The starting design is an antibody Fv that sits on a glutamate-rich surface of large ribosomal subunit protein eL18 from Methanopyrus kandleri.

Target sequence: MTWAPTGPTNVELRKLIRDLKKAACEYNAPVWRDVAERLSRPRRQRAEVNVGKLDGLARRGVIQEEETVLVPGKVLGDGVITQPLRVAAWRFSRTARMKIEAAGGECLTIRELLEENPEGSYIRIIE

Starting design: VH: QVQLQESGPGLVKPSETLSLTCTVSGFSEPFKRGHWVRQAPGKGLEWLGVINSVGWTEYNTPFTSRLTISVDTSKNQFSLKLSSVTAADTAVYYCARLKDGYFDHWGQGTLVTVSS VL: EIVLTQSPDFQSVTPKEKVTITCRASQSVVYFLHWYQQKPDQSPKLLIKHASRLESGIPSRFSGSGSGTDFTLTINSLEAEDAATYYCQQGNRLRSTFGQGTKLEIK

Predicted complex (target, then binder):
């Protein structure tokens, strides 16, 4: 049973938000402050993005090949994805992870992305 | 600690199929991707292909007609089959784990000699 | 296919010298360029990830720089144990290619 907190109550989410704000300052990377703000929203206001939307954006060229998609929330499994996208998110549904991987894509946590790319280059935020 | 170990025959006759298995142990995280890389004696590293935990594969272009990579997640294993081998396929074969675009763990390598 | 060209192919070096190895990509790899050390009869060992990030346990005398197409591995005070072959590698999360290698020998 989960409750409806007035702000993030998950210890790992609070730690991530703190680390993102530190990285934004340390690396002069405003993208991390933006992600931290989006993750600080009440759960009902955080991003929930289906794989089908990501595929559509990639097919239309909104998401460039060298970019990593960052969803500041949860990636869900509705729709079809055939593009091998690199996707970072707070959470993935089981179906979303399977579909992304079946298309040759990659699922990362936001923490994993922060550790590899602290300057925040080539990140496309999608919500 | 993460370990990768190659196993399989060290000698293969020309025109036959080279078959190797990589066994993965010690992961604290789920298996994500497994790669095969080879190195002919005195030569550089050559990437062969990749498989992920759901069986999706990608092969280096020269090998697309001869190479099959497979996975058995219940045994934490992935395997390589290279058909119609010649002396040019003599090499040390490595299995490796890729994380975020780089190989963070390598097997010790196994030499496969293609000889009559 | 992305071709990685290393320079030099071979270099004989004196301990304590600064050594620079370059890797040039035929097209931009952004920062997805990594460096490995391989000693005779051993598996490759990761040194630098994502152009400039030192792998845990690697001595600080190793450093990397660059982005796009031009990358550099630097050894700031060569030690005898650094005699090895060095490879750059790119991966766009799907496919990988390696440079041809740079062999360093101690003189």
């Amino acid at each position: 049973m989960t409750w409806a907190p007035t702000g993030p109550t998950n210890v790992e989410l609070r730690k991530l938000i703190r680390d993102l704000k530190k990285a934004a300052c340390e690396y002069n990377a405003p993208v991390w402050r933006d992600v931290a703000e989006r993750l600080s929203r009440p759960r009902r206001q955080r991003a929930e993005v289906n794989v089908g939307k990501l595929d559509g954006l990639a097919r239309r060229g909104v998401i460039q090949e060298e970019e990593t998609v960052l969803v500041p929330g949860k990636v869900l499994g509705d729709g079809v994805i055939t593009q091998p996208l690199r996707v970072a998110a707070w959470r993935f549904s089981r179906t979303a992870r399977m579909k992304i991987e079946a298309a040759g894509g990659e699922c990362l946590t936001i923490r994993e992305l922060l550790e590899e790319n602290p300057e925040g280059s080539y990140i496309r935020i999608i919500e | 600690q993460v370990q990768l170990q190659e196993s399989g025959p060290g000698l293969v006759k020309p025109s036959e199929t080279l078959s190797l298995t990589c066994t993965v142990s010690g992961f604290s995280e789920p298996f994500k991707r497994g790669h095969w890389v080879r190195q002919a004696p005195g030569k550089g590293l050559e990437w062969l292909g990749v498989i992920n935990s759901v069986g999706w594969t990608e092969y280096n272009t020269p090998f697309t007609s001869r190479l099959t990579i497979s996975v058995d997640t219940s045994k934490n294993q992935f395997s390589l089959k290279l058909s119609s081998v010649t002396a040019a396929d003599t090499a040390v074969y490595y299995c490796a784990r890729l994380k975020d675009g780089y190989f963070d763990h390598w097997g010790q390598g196994t030499l496969v000699t293609v000889s009559s | 296919e992305i071709v990685l060209t290393q320079s030099p192919d071979f270099q004989s070096v004196t301990p304590k010298e600064k050594v620079t190895i370059t890797c040039r990509a035929s097209q931009s790899v952004v920062y997805f360029l990594h460096w490995y050390q391989q000693k005779p009869d051993q598996s490759p060992k990761l040194l630098i990830k994502h152009a400039s990030r030192l792998e845990s346990g690697i001595p600080s005398r190793f450093s990397g720089s660059g982005s796009g197409t031009d990358f550099t591995l630097t050894i700031n005070s060569l030690e005898a144990e650094d005699a090895a072959t060095y490879y750059c590698q790119q991966g766009n999360r799907l496919r990988s290619t390696f440079g041809q290698g740079t062999k360093l020998e101690i003189k």

All structures and binding outcomes here are computed rather than measured. Residues are numbered sequentially along each chain, without an antibody numbering scheme.

Heavy-chain Lys32 forms a salt bridge with target Glu112, while heavy-chain Arg33, Asn52, Val54 and Trp56 hold the target's helix and loop from Glu101 to Gly105. The light chain meets target Glu65, Glu66, Pro84, Glu115 to Asn117, and Tyr122. Heavy-chain Asp100 lies near target Glu106 and Glu116. Each design below is made from the best design so far.

What happens with heavy-chain p.Val54Met and light-chain p.Arg93His?

Result: The pair is predicted to be tolerated, with no clear gain, and is not kept. Heavy-chain Met54 rests against target Glu101 and Ala102, as valine does. Light-chain His93 trades arginine's hydrogen bond to the target's Glu65 backbone for one to the Pro84 backbone and touches Arg86, apparently an even exchange.

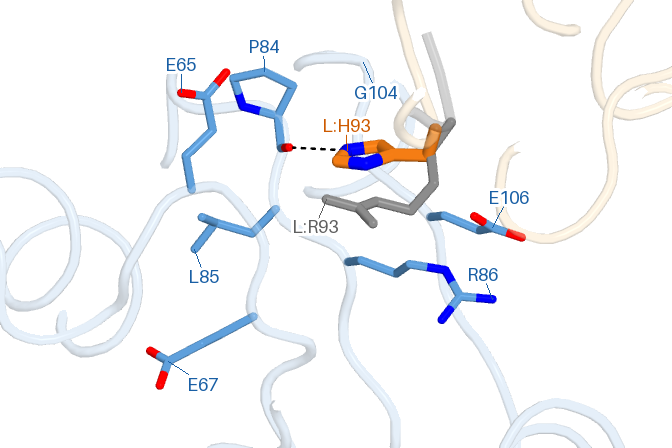
Light-chain p.Arg93His is shown with the old side chain gray, the new one orange, and target residues including Glu65, Pro84 and Arg86 blue. Throughout, dashed lines are the polar contacts of just the one model drawn; the description keeps to bonds found in a majority of the models.

How does a design with heavy-chain p.Arg33Leu and light-chain p.His50Arg fare?

Result: It is predicted to bind about equally well, and the starting design stays. Heavy-chain Leu33 gives up hydrogen bonds to the backbone of target Gly104 and Gly105, leaning on Pro84 and Gly104 as the pose shifts. Light-chain Arg50 forms salt bridges with target Glu106 and Glu116, which may compensate despite the nearby positive charge of target Arg86.

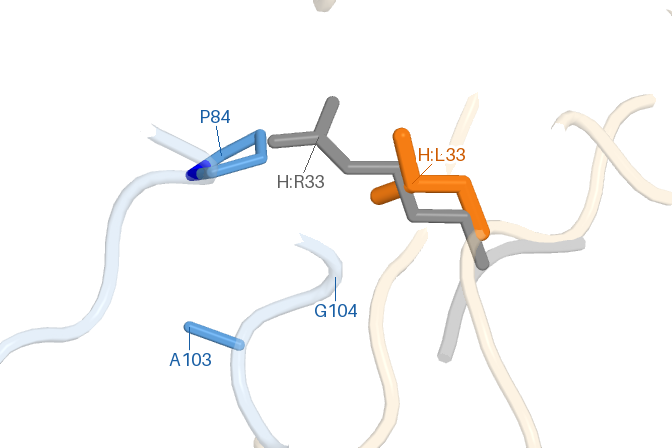
Heavy-chain p.Arg33Leu appears beside target Pro84, Ala103 and Gly104, with the old binder laid onto the new pose.

What do heavy-chain p.Ser53Arg and p.Trp56Asn do in CDR-H2?

Result: They bring a large predicted loss and are dropped. Beforehand, Ser53 only grazes target Glu101, and Trp56 lies against target Gly104. The new design cannot be placed reliably, so lost aromatic packing and crowding by arginine are only possible explanations.

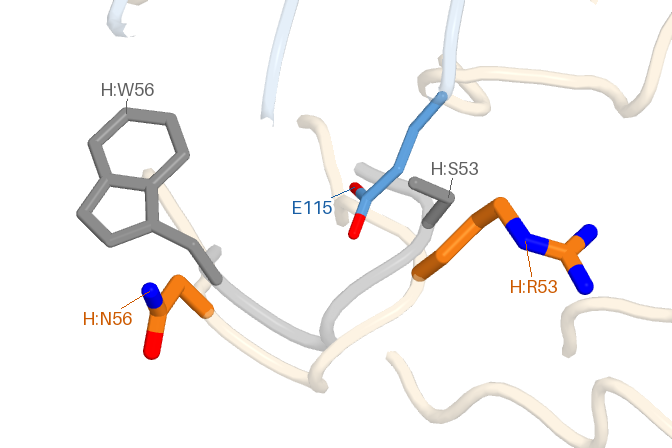
Heavy-chain p.Trp56Asn and p.Ser53Arg are drawn with target Glu115, the old binder overlaid on the new pose.

What follows from heavy-chain p.Asp100Thr with light-chain p.Val30Ile?

Result: This design is predicted to bind far better, and both swaps carry forward. In CDR-H3, Asp100 puts a negative charge beside target Glu106 and Glu116, whereas neutral Thr100 hydrogen-bonds to Glu116 and touches target Leu108. Light-chain Ile30 keeps valine's contacts with target Glu66 and Tyr122. Relief of repulsion is a plausible reason, though neither swap is tested alone.

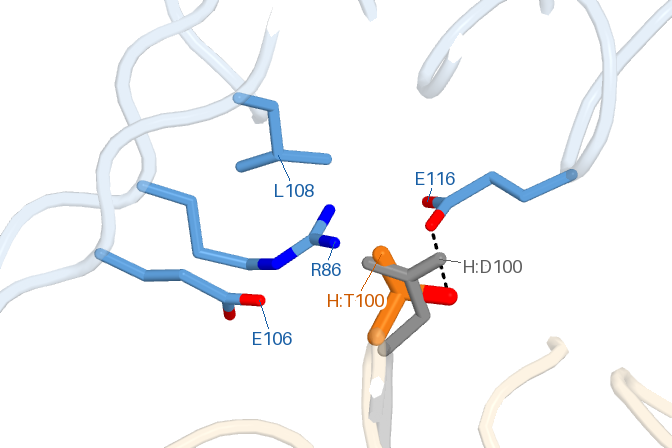
Heavy-chain p.Asp100Thr is shown among target Arg86, Glu106, Leu108 and Glu116.

What is the effect of heavy-chain p.Gly101Arg?

Result: The swap is predicted to be harmful and is left out. Glycine has no lasting target contact, while arginine forms a salt bridge with target Glu116 but presses against positive Arg86. Heavy-chain Thr100 and light-chain Tyr31 both lose hydrogen bonds to Glu116, so the bridge may cost more than it supplies.

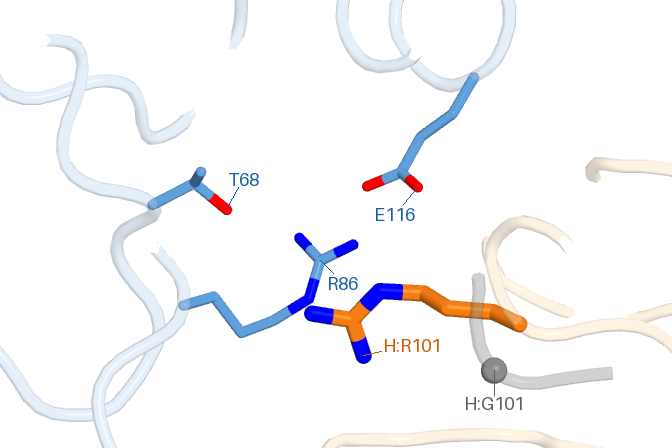
Heavy-chain p.Gly101Arg appears with target Thr68, Arg86 and Glu116.

How does the framework swap light-chain p.Lys49Tyr turn out?

Result: It is predicted to be severely damaging, so lysine stays. Neither residue steadily touches the target, and direct contacts do not explain the result. The effect may be indirect, since hydrogen bonds to target Gly104, Glu116 and Asn117 disappear elsewhere.

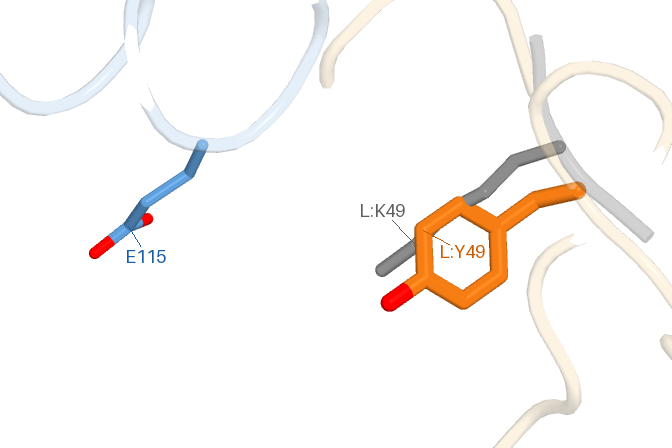
Light-chain p.Lys49Tyr is drawn with target Glu115.

What does heavy-chain p.Lys32Arg do in CDR-H1?

Result: It is predicted to be advantageous and joins the best design so far. Arginine keeps the salt bridge with target Glu112 without lysine's closeness to target Arg97, and light-chain Arg53 regains a hydrogen bond to the target's Glu115 backbone. The longer side chain may place its charge more favorably.

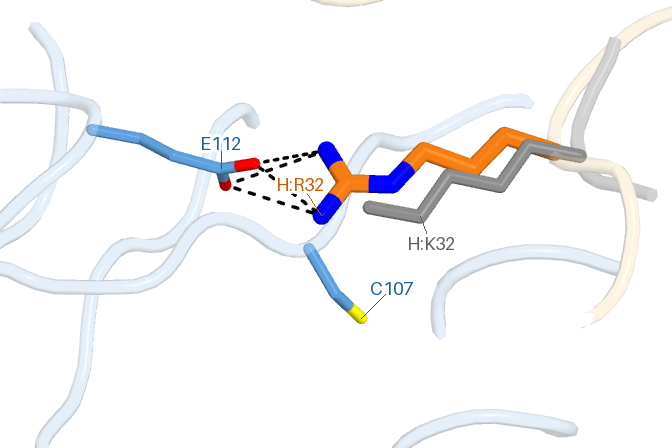
Heavy-chain p.Lys32Arg is shown beside target Cys107 and Glu112.

What comes of combining heavy-chain p.Thr100Asp and light-chain p.Arg53Ile?

Result: The predicted loss is large, and neither is kept. Heavy-chain Asp100 gains a salt bridge with target Arg86 but returns a negative charge to the vicinity of Glu116. Light-chain Ile53 loses the bond to the target's Glu115 backbone, and light-chain Tyr31 loses its bonds to target Glu116 and Asn117. Either swap could be responsible.

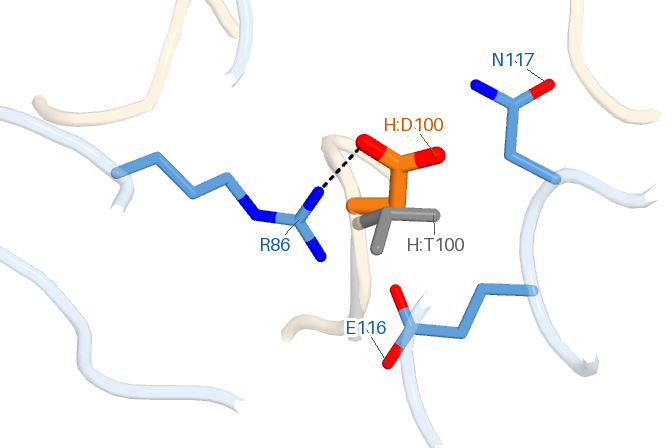
Heavy-chain p.Thr100Asp appears with target Arg86, Glu116 and Asn117, the old binder overlaid on the new pose.

How do heavy-chain p.Asn52His and light-chain p.His50Tyr compare with the best design so far?

Result: The design is predicted to bind far worse and is set aside. Heavy-chain His52 touches target Glu101 but lacks asparagine's hydrogen bond to its backbone. Light-chain Tyr50 adds a hydrogen bond to target Glu116, yet other contacts with target Pro84, Glu101 and Glu115 vanish. The larger side chains may fit poorly.

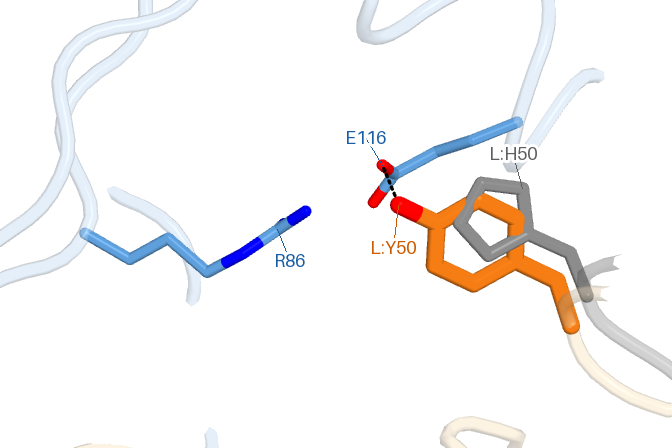
Light-chain p.His50Tyr is drawn beside target Arg86 and Glu116.

What happens with heavy-chain p.Arg32Asn and p.Arg33Ser?

Result: Together they are predicted to be harmful, so both arginines stay. The salt bridge with target Glu112 goes, as do the bonds to the Gly104 and Gly105 backbone. These short, neutral replacements seem unable to reach the target consistently.

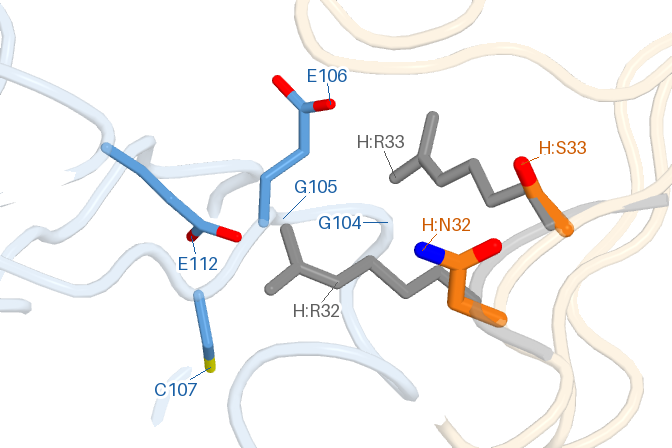
Heavy-chain p.Arg32Asn and p.Arg33Ser are shown with target Gly104 to Cys107 and Glu112.

What about heavy-chain p.Arg32His with light-chain p.Tyr31Gly?

Result: A large predicted loss rules the pair out. Heavy-chain His32 merely brushes target Glu106 and Cys107, leaving the Glu112 bridge behind. Light-chain Gly31 bonds through its backbone to target Tyr122 but lacks tyrosine's packing and hydrogen bonds at target Glu116 and Asn117. The pose shifts, perhaps because both chains lose an anchor.

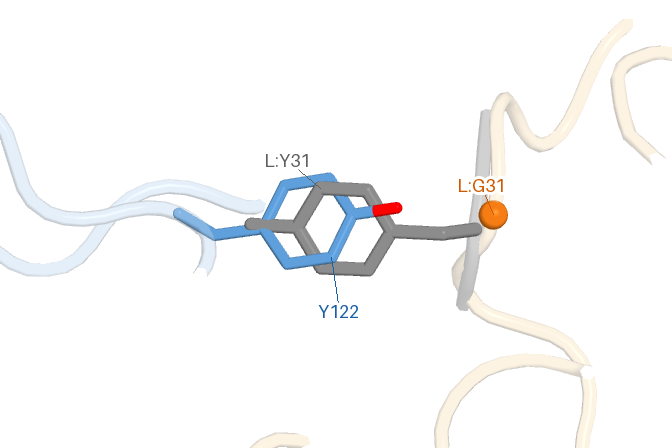
Light-chain p.Tyr31Gly appears with target Tyr122, the old binder overlaid on the new pose.

How does heavy-chain p.Gly101Arg fare now that heavy-chain Arg32 is present?

Result: The design is again predicted to bind worse and is not kept. Where glycine makes no stable contact, arginine now bonds to the target's Glu65 backbone. Light-chain Tyr31 once more loses its hold on target Glu116, a possible common cause.

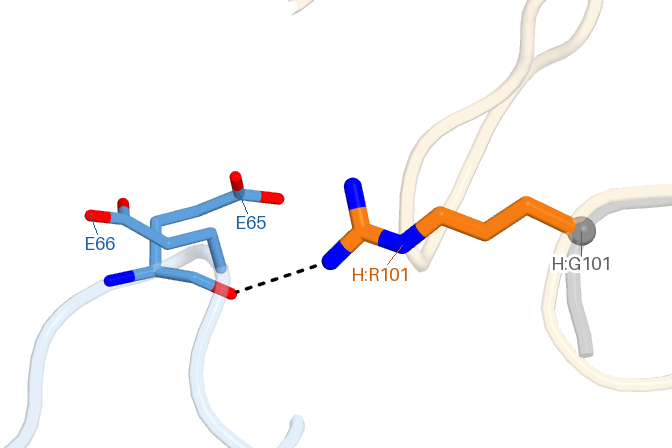
Heavy-chain p.Gly101Arg is drawn with target Glu65 and Glu66, the old binder overlaid on the new pose.

What does heavy-chain p.Thr100Asn change?

Result: It is predicted to be damaging, and threonine remains. In this background both residues only skim target Arg86, Glu106, Leu108 and Glu116, so these contacts leave the difference unexplained. Being neutral and polar is apparently not enough here.

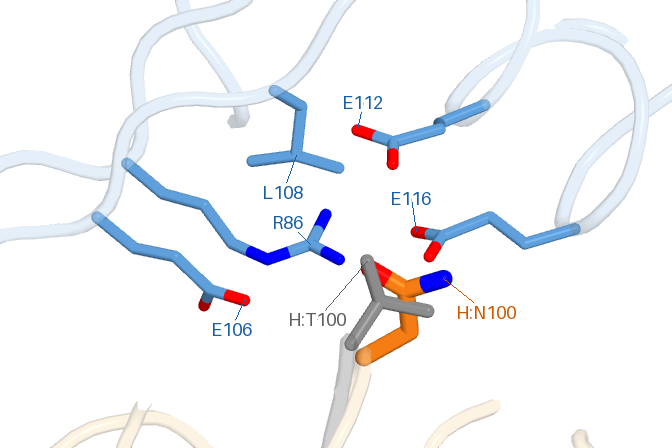
Heavy-chain p.Thr100Asn is shown among target Arg86, Glu106, Leu108 and Glu116.

What happens when heavy-chain p.Gly101Arg accompanies light-chain p.Ser52Lys?

Result: There is a slight predicted gain, and both carry forward. Neither old residue holds the target, but heavy-chain Arg101 now forms a salt bridge with target Glu106, and light-chain Lys52 in CDR-L2 forms one with target Glu119. Since Arg101 alone is a predicted loss in the same background, Lys52 appears to tip the balance.

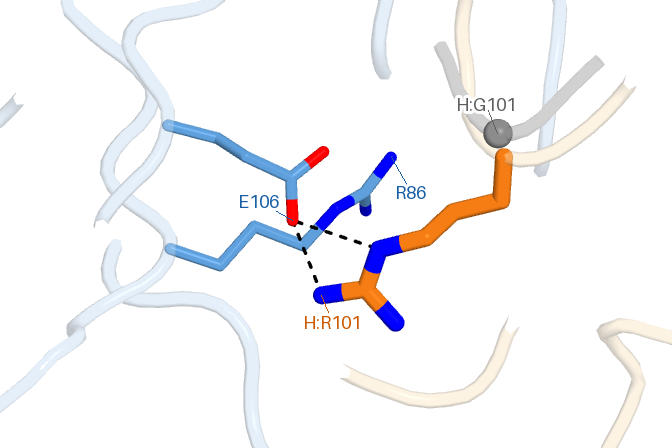
Heavy-chain p.Gly101Arg appears beside target Arg86 and Glu106.

What is the effect of heavy-chain p.Leu98Glu in CDR-H3?

Result: The swap is predicted to be helpful and is kept. Leucine has no persistent target contact, and glutamate sits near target Glu106, where repulsion would be expected. Heavy-chain Arg33 gains packing against Glu106, but the contacts do not clearly explain the gain. Glu98 might help position the binder's own arginines.

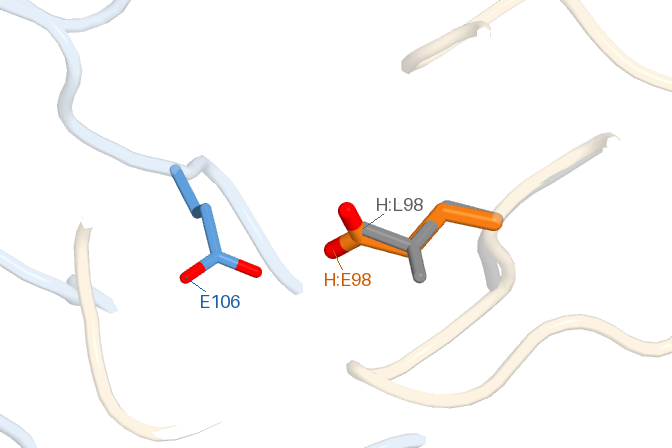
Heavy-chain p.Leu98Glu is drawn with target Glu106.

How does a design with heavy-chain p.Arg33Gln and light-chain p.Lys52Ser perform?

Result: It is predicted to bind worse, and neither swap is retained. Heavy-chain Gln33 loses the bonds to the target's Gly104 and Gly105 backbone, and light-chain Ser52 loses the bridge to target Glu119. A bridge from light-chain Arg93 to target Glu65 also goes. Any of these losses could contribute.

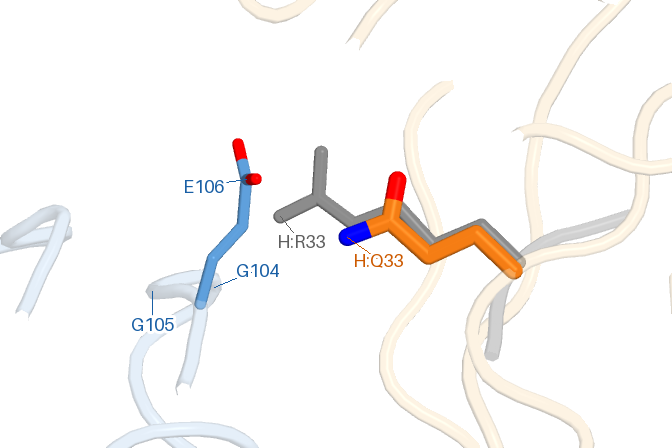
Heavy-chain p.Arg33Gln is shown with target Gly104, Gly105 and Glu106.

The best design overall carries heavy-chain p.Lys32Arg, p.Leu98Glu, p.Asp100Thr and p.Gly101Arg, with light-chain p.Val30Ile and p.Ser52Lys. It is predicted to bind far better than the starting design, and its interface is modelled with confidence.

Final design: VH: QVQLQESGPGLVKPSETLSLTCTVSGFSEPFRRGHWVRQAPGKGLEWLGVINSVGWTEYNTPFTSRLTISVDTSKNQFSLKLSSVTAADTAVYYCAREKTRYFDHWGQGTLVTVSS VL: EIVLTQSPDFQSVTPKEKVTITCRASQSVIYFLHWYQQKPDQSPKLLIKHAKRLESGIPSRFSGSGSGTDFTLTINSLEAEDAATYYCQQGNRLRSTFGQGTKLEIK

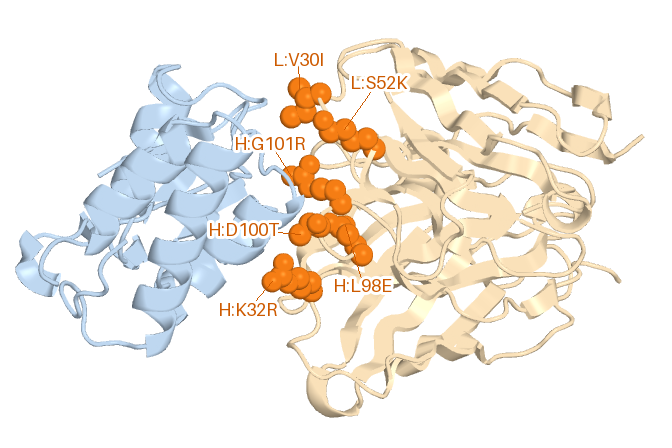
The whole final complex shows the target in pale blue, the binder in pale orange, and side chains that differ from the start as orange spheres.

Against this target, the predictions favor long, positive side chains paired with particular glutamates: heavy-chain Arg32 with target Glu112, and light-chain Lys52 with target Glu119. Heavy-chain Arg101 reaches target Glu106 but is favored only alongside light-chain Lys52. Around target Glu116, the preferred designs have neutral hydrogen-bonding residues, namely heavy-chain Thr100 and aromatic light-chain Tyr31. They also bond to the target's backbone through heavy-chain Arg33 and Asn52 and light-chain Arg53, and cover target Gly104 with heavy-chain Trp56, although the evidence for these and Tyr31 comes from paired swaps.

The predictions disfavor aspartate or asparagine at heavy-chain position 100, shortening both CDR-H1 arginines, and tyrosine in place of light-chain Lys49. Charge is best judged position by position, since glutamate is favored over leucine at heavy-chain position 98 even beside this acidic surface.